Side-chain replacements in a nanobody against PurS

The target is phosphoribosylformylglycinamidine synthase subunit PurS from Thermotoga maritima: MPLFKFAIDVQYRSNVRDPRGETIERVLREEKGLPVKKLRLGKSIHLEVEAENKEKAYEIVKKACEELLVNPVVEEYEVREL

The starting nanobody, numbered sequentially along its chain: QVQLVESGGGMVQPGGSLRLSCAASGFNVEFSRMSWVRRAPGKGPEWVSTIYAGGGYIYYADSVKGRFTISRDNAKNTLYLQMNSLKPEDTALYYCARPILGTDDIDLFTHWGQGTQVTVSS

A model of the two together, with the target as the first chain:
Amino acid sequence: MPLFKFAIDVQYRSNVRDPRGETIERVLREEKGLPVKKLRLGKSIHLEVEAENKEKAYEIVKKACEELLVNPVVEEYEVREL
Amino acid sequence: QVQLVESGGGMVQPGGSLRLSCAASGFNVEFSRMSWVRRAPGKGPEWVSTIYAGGGYIYYADSVKGRFTISRDNAKNTLYLQMNSLKPEDTALYYCARPILGTDDIDLFTHWGQGTQVTVSS
């Protein structure tokens, strides 16, 4: 079966607080003196999918995102082919 | 390469309806957050609506809520904006755009179409 390569980028939605990002931003400003703003963390996930074709590969990726990789309550995602 | 091409604009009387389309190429619209943004004459960009990857979340600006509907056809890789009960205040150049993941900052949107003009006048 063919292999399809994807990057999945996951981040908190803009209207959701990112406490870890806020803490890192504060440390950079207060302890390191760097004038950074609006720091937010995300995940970049690379994977390969065995599938009959590209459409089936996207279905597998969507299912992986919905079932495990992405918390739909607070996160959003984007998928790119590699 | 990524391309976005809007269509469906025109002149319409107050209370009328229009359906805007945004044909996308170079990426899979189902797996990207997509937004409609408008620019009224002499004004800056105003966010209108967003649909998230996977399609489970849709948001609207208060000024259009209940009147406009964002949707997409994944098979055609096309985004839509159905505009009902149009008002003169809706007159603007309407763009579809790709936001950067995790931010609502319009200045950071990565790709824009050329826009389609909507004019609402009596």

All structures and outcomes here are computed predictions, not measurements.

Should tyrosine in place of the binder's Leu101, in CDR3, be adopted? No; it is predicted to undermine binding severely. Leucine rests against the target's Asp9, Val10, Gln11, Glu76 and Tyr77, whereas the variant cannot be placed reliably. The ring may be too large for this patch of strands.

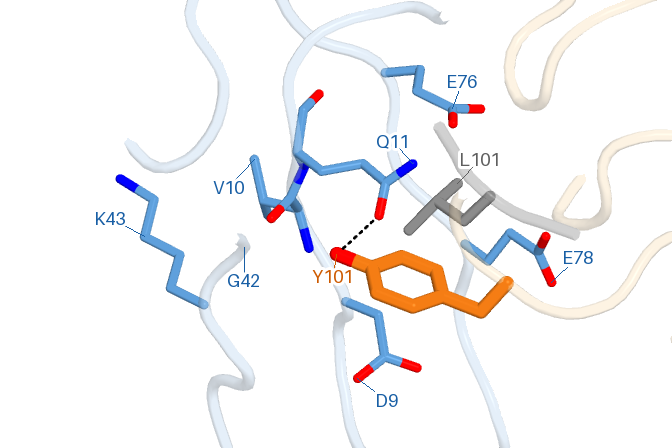
Tyrosine (orange) in place of Leu101 (gray), with target residues in blue, including Asp9, Gln11 and Glu76. Only one of the repeated predictions is pictured each time, with dashes for its possible hydrogen bonds; only those that persist from model to model count as bonds in the text.

Where does a variant with serine in place of Gly55 and arginine in place of Tyr57, both in CDR2, stand relative to the start? Ahead in predicted binding, so both are kept. Serine grazes the target's Lys62 and Glu66, where glycine had no steady contact. Arginine retains tyrosine's hydrogen bond to the backbone of target Pro72 but brings a like charge near target Arg13. This round alone cannot separate their effects.

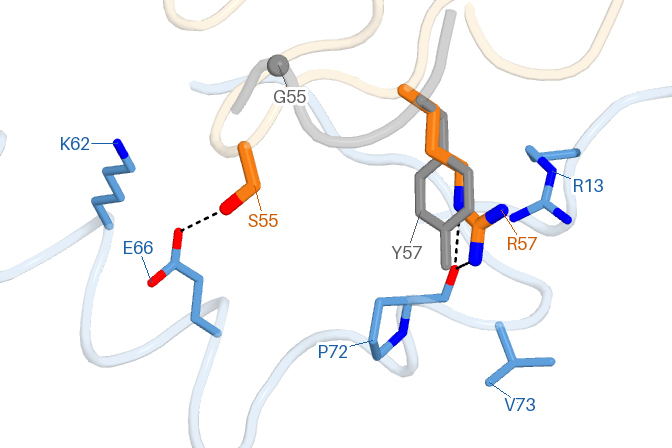
Serine in place of Gly55 and arginine in place of Tyr57, with target Arg13, Lys62, Glu66 and Pro72.

Imagine the best design so far with leucine in place of Asn28, in CDR1. How would its affinity compare? It is predicted to be lower. Both side chains lie against target Tyr58, but binder Phe31 loses target Tyr77 while binder Glu30 presses onto target Lys62, suggesting an unhelpful shift of the loop.

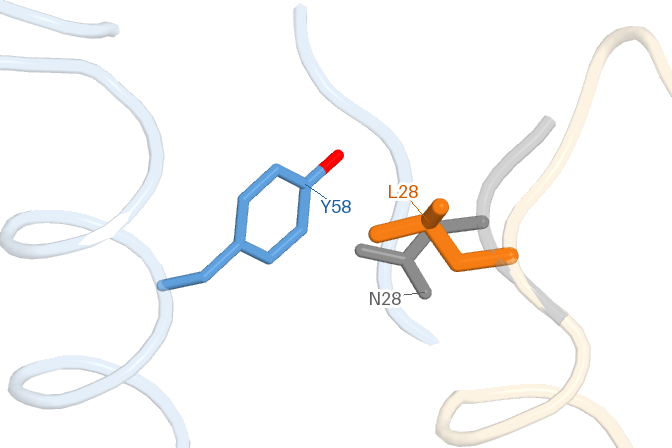
Leucine in place of Asn28, with target Tyr58.

Should glycine in place of Ala53, in CDR2, go forward? No; modelled binding is far worse. Alanine only brushes target Tyr77, yet without its methyl group no dependable complex emerges. Glycine may leave the loop too flexible.

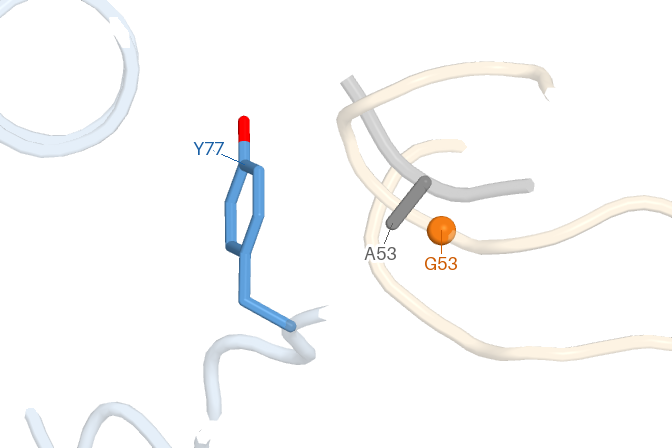
Glycine in place of Ala53, with target Tyr77.

Where does the binder stand with tyrosine back in place of Arg57? Level with the best design so far in predicted binding, and arginine stays. The hydrogen bond to target Pro72 goes, but so does the like charge beside target Arg13. This variant differs from the start only by Ser55, so serine probably supplied the earlier gain.

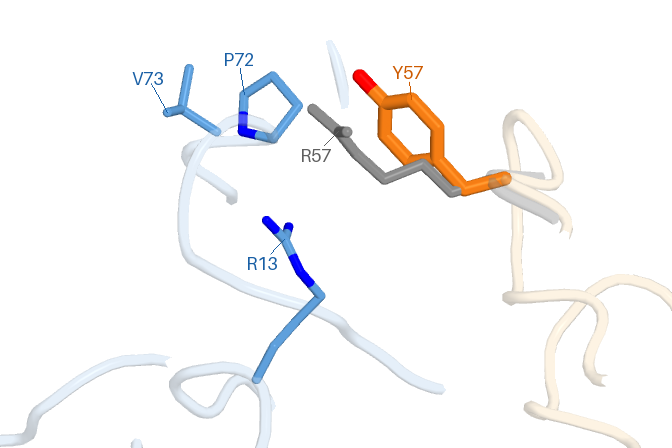
Tyrosine in place of Arg57, with target Arg13 and Pro72.

Suppose the binder has valine in place of Ala53. How would affinity compare? Lower affinity is expected. Valine sits more fully on target Tyr77, but binder Phe31 loses that residue and binder Tyr52 loses target Arg13. The branched side chain seems to crowd a spot sized for alanine.

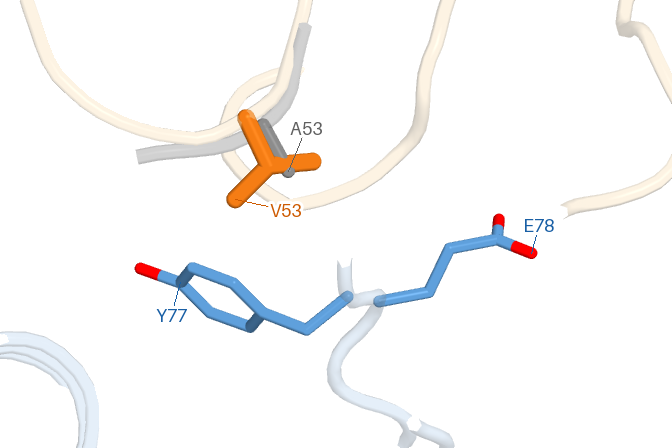
Valine in place of Ala53, with target Tyr77 and Glu78.

Is threonine in place of Tyr52, in CDR2, worth adopting? Yes; it boosts predicted binding and is kept. Tyrosine lay against the target's Arg13 and Glu76, while threonine just reaches Glu76. Binder Arg57 now settles on Arg13, and binder Arg33 and Gly102 gain backbone hydrogen bonds with target Glu78 and Ser14, respectively. Removing the ring may allow a closer fit, although the binder's Arg98 and Asp104 lose their links to those same two residues.

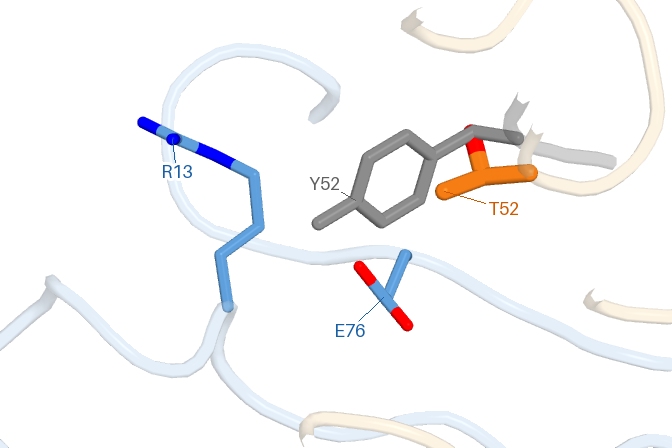
Threonine in place of Tyr52, with target Arg13 and Glu76.

How does a binder with tyrosine in place of Arg33, in CDR1, and glutamine in place of Tyr59, in CDR2, rank? Far behind the best design so far in computed binding. A salt bridge to target Glu76 becomes a neutral side chain's hydrogen bond, and position 59 loses its light touch on target Arg13. Binder Ser55 also loses the hydrogen bonds it has by now formed with target Glu66. The missing charge is a plausible cause, but neither replacement is tested alone.

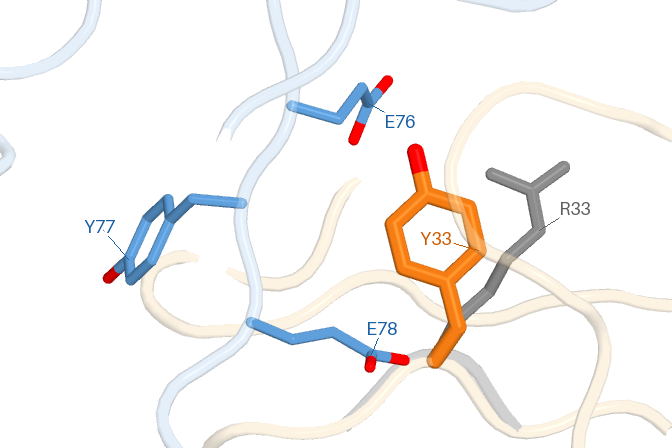
Tyrosine in place of Arg33, with target Glu76, Tyr77 and Glu78.

Picture tryptophan in place of Phe31, in CDR1, together with lysine in place of Pro99, in CDR3. What happens to affinity? It is predicted to fall sharply, with no trustworthy bound arrangement. Phenylalanine nestled among the target's Tyr58, Lys62, Tyr77 and Val79, and proline skimmed target Glu78. Extra bulk, an altered CDR3 shape or both could be responsible.

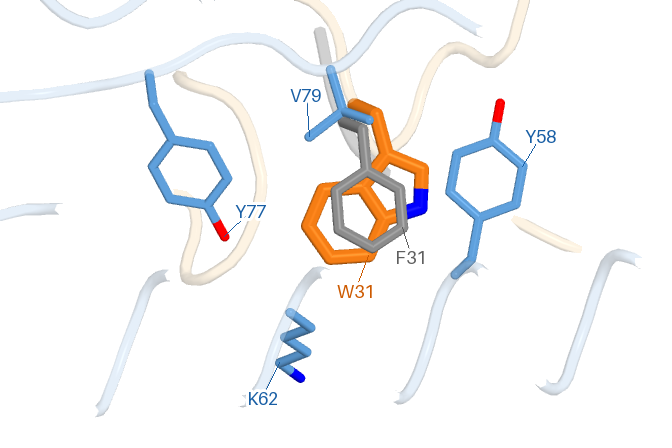
Tryptophan in place of Phe31, with target Tyr58, Lys62, Tyr77 and Val79.

Should the binder take lysine in place of Arg33? Yes; modelled binding improves, and lysine is carried forward. It preserves the salt bridge to target Glu76 and the backbone hydrogen bond to target Glu78, and also lies snugly against Glu76. Binder Ala53 closes onto target Tyr77, though binder Gly102 loses its bond to target Ser14. The slimmer positive group apparently fits better.

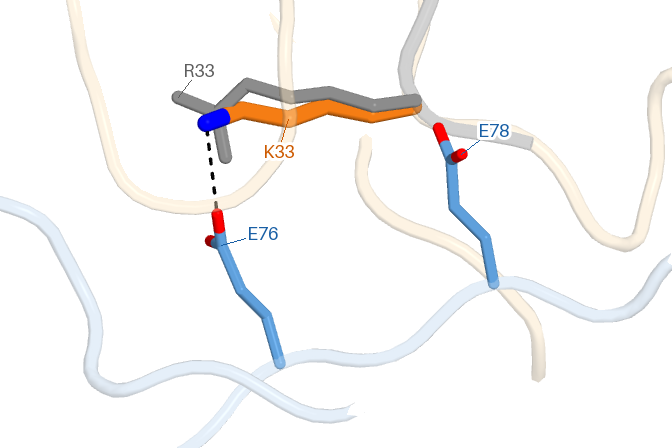
Lysine in place of Arg33, with target Glu76 and Glu78.

Where does arginine in place of Glu30, in CDR1, leave the binder? Behind the best design so far in predicted binding. Glutamate formed a salt bridge with Lys62 on the target's helix. Arginine finds target Glu59 instead but puts a positive charge against Lys62, which probably costs more than the new pairing returns.

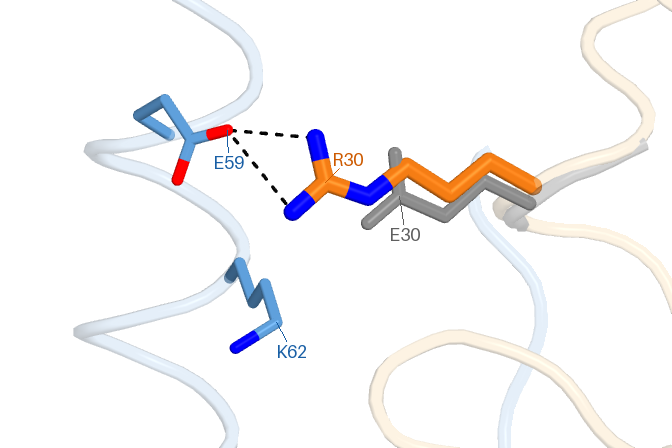
Arginine in place of Glu30, with target Glu59 and Lys62.

Imagine tyrosine in place of Arg57 again, now that the binder carries Thr52 and Lys33. How would affinity compare? This time it is predicted to be lower. Arginine here leans on target Arg13 and hydrogen bonds to the backbone of target Pro72 and Val73, while tyrosine only rests on Pro72. The same replacement seems to act differently once neighboring residues change.

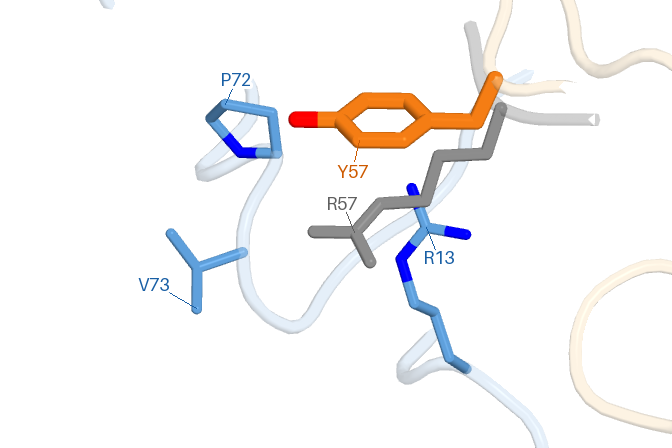
Tyrosine in place of Arg57, with target Arg13, Pro72 and Val73.

Should asparagine in place of the binder's Arg57 go forward? It is optional; predicted binding is about the same, and arginine stays. Asparagine gives up both hydrogen bonds and only grazes target Arg13. Relief from repulsion may compensate, but tyrosine also removes the charge, and the contacts do not explain why the two differ.

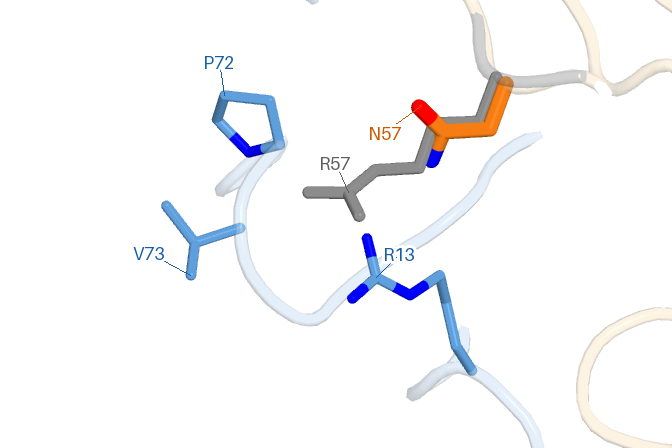
Asparagine in place of Arg57, with target Arg13, Pro72 and Val73.

Where does a binder with glutamate in place of Thr52 and leucine in place of Arg57 stand? Slightly ahead in modelled binding, and both are kept. Glutamate forms a salt bridge with target Arg13, and leucine lies against that arginine without repelling it. The gain may be small because position 57 loses its hydrogen bonds and glutamate sits near the target's negative Glu76.

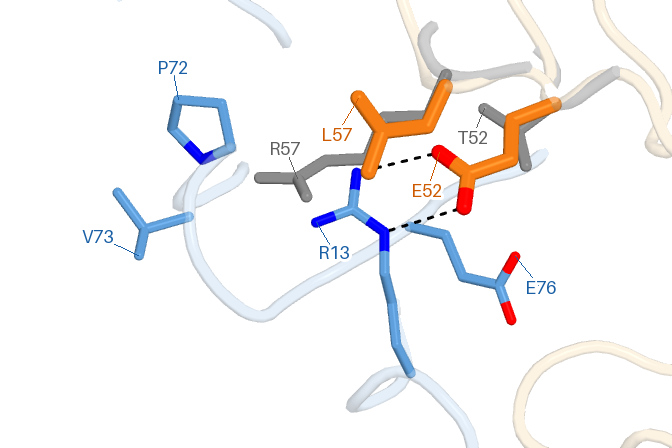
Glutamate in place of Thr52 and leucine in place of Arg57, with target Arg13, Pro72, Val73 and Glu76.

Suppose the only change to the binder is alanine in place of Leu101. How would affinity compare? It is expected to be far lower. Alanine still touches the target's Glu76 and Glu78 but no longer reaches its Asp9, Gln11 or Tyr77. Taken with the tyrosine round, this suggests that the patch needs a side chain of about leucine's size.

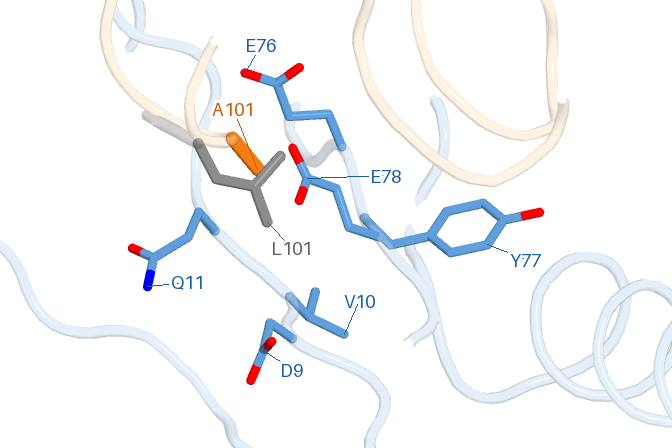
Alanine in place of Leu101, with target Asp9, Gln11, Glu76, Tyr77 and Glu78.

Should the binder take threonine in place of Glu52 along with lysine in place of Ser55? No; together they undermine predicted binding. The salt bridge to target Arg13 disappears, as do that residue's contacts with binder Leu57 and Tyr59. Lysine, despite its complementary charge, trades serine's hydrogen bonds to target Glu66 for a faint touch. Either loss could matter.

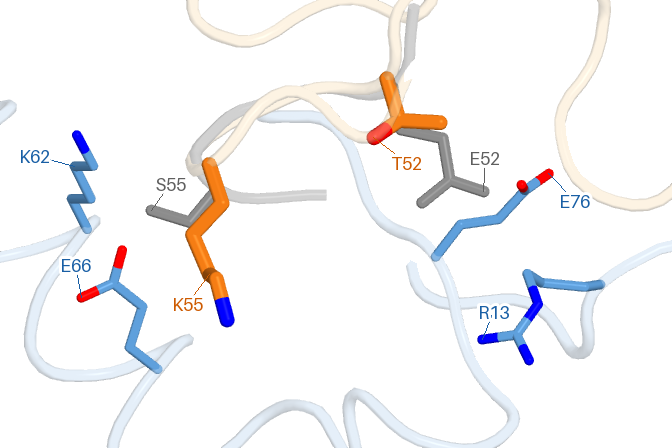
Threonine in place of Glu52 and lysine in place of Ser55, with target Arg13, Lys62, Glu66 and Glu76.

Where does tryptophan in place of the binder's Phe31 stand on its own? Far behind the best design so far in computed binding. It keeps phenylalanine's contacts, including the backbone hydrogen bond with target Val79, and adds target Tyr77. However, binder Asn28 leaves target Tyr58, binder Glu30 loses its salt bridge, and binder Glu52 fits less closely against target Arg13. The larger ring appears to displace other parts of the interface.

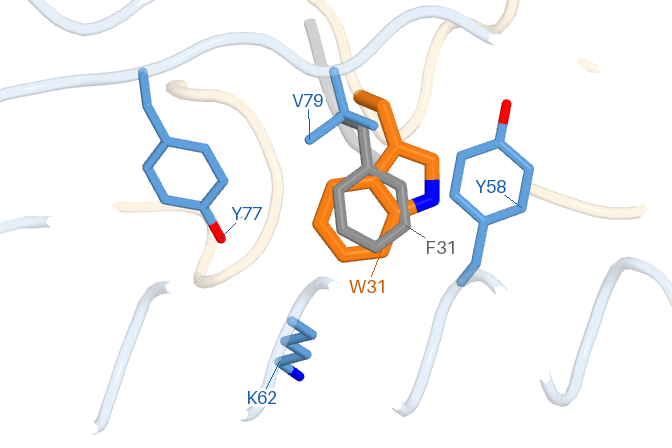
Tryptophan in place of Phe31, with target Tyr58, Lys62, Tyr77 and Val79.

The best design overall differs from the start by Lys33, Glu52, Ser55 and Leu57, has a confidently modelled interface, and is predicted to bind far better: QVQLVESGGGMVQPGGSLRLSCAASGFNVEFSKMSWVRRAPGKGPEWVSTIEAGSGLIYYADSVKGRFTISRDNAKNTLYLQMNSLKPEDTALYYCARPILGTDDIDLFTHWGQGTQVTVSS

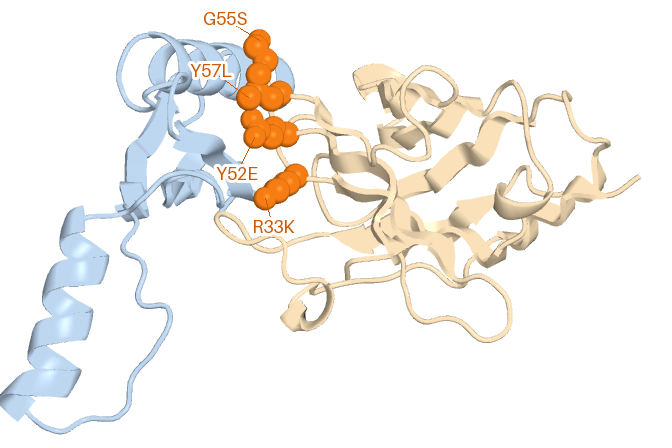
The final complex, with the target pale blue, the binder pale orange and side chains that differ from the start as orange spheres.

The predictions favor a binder with two closely sized hydrophobic anchors: Phe31 between the target's helix and strand, and Leu101 across its strands. Around them they favor Lys33 facing target Glu76, Glu30 facing target Lys62, and a small polar Ser55 bonding to target Glu66. Binder position 53 does best with alanine, and position 28 with asparagine over leucine. Near target Arg13, threonine beats tyrosine at binder position 52, and Glu52 paired with Leu57 is slightly better again.

The predictions argue against larger rings at either anchor, alanine at binder position 101, glycine or valine at 53, and a positive charge at 30. They also caution against bulk that adds one contact at the expense of its neighbors.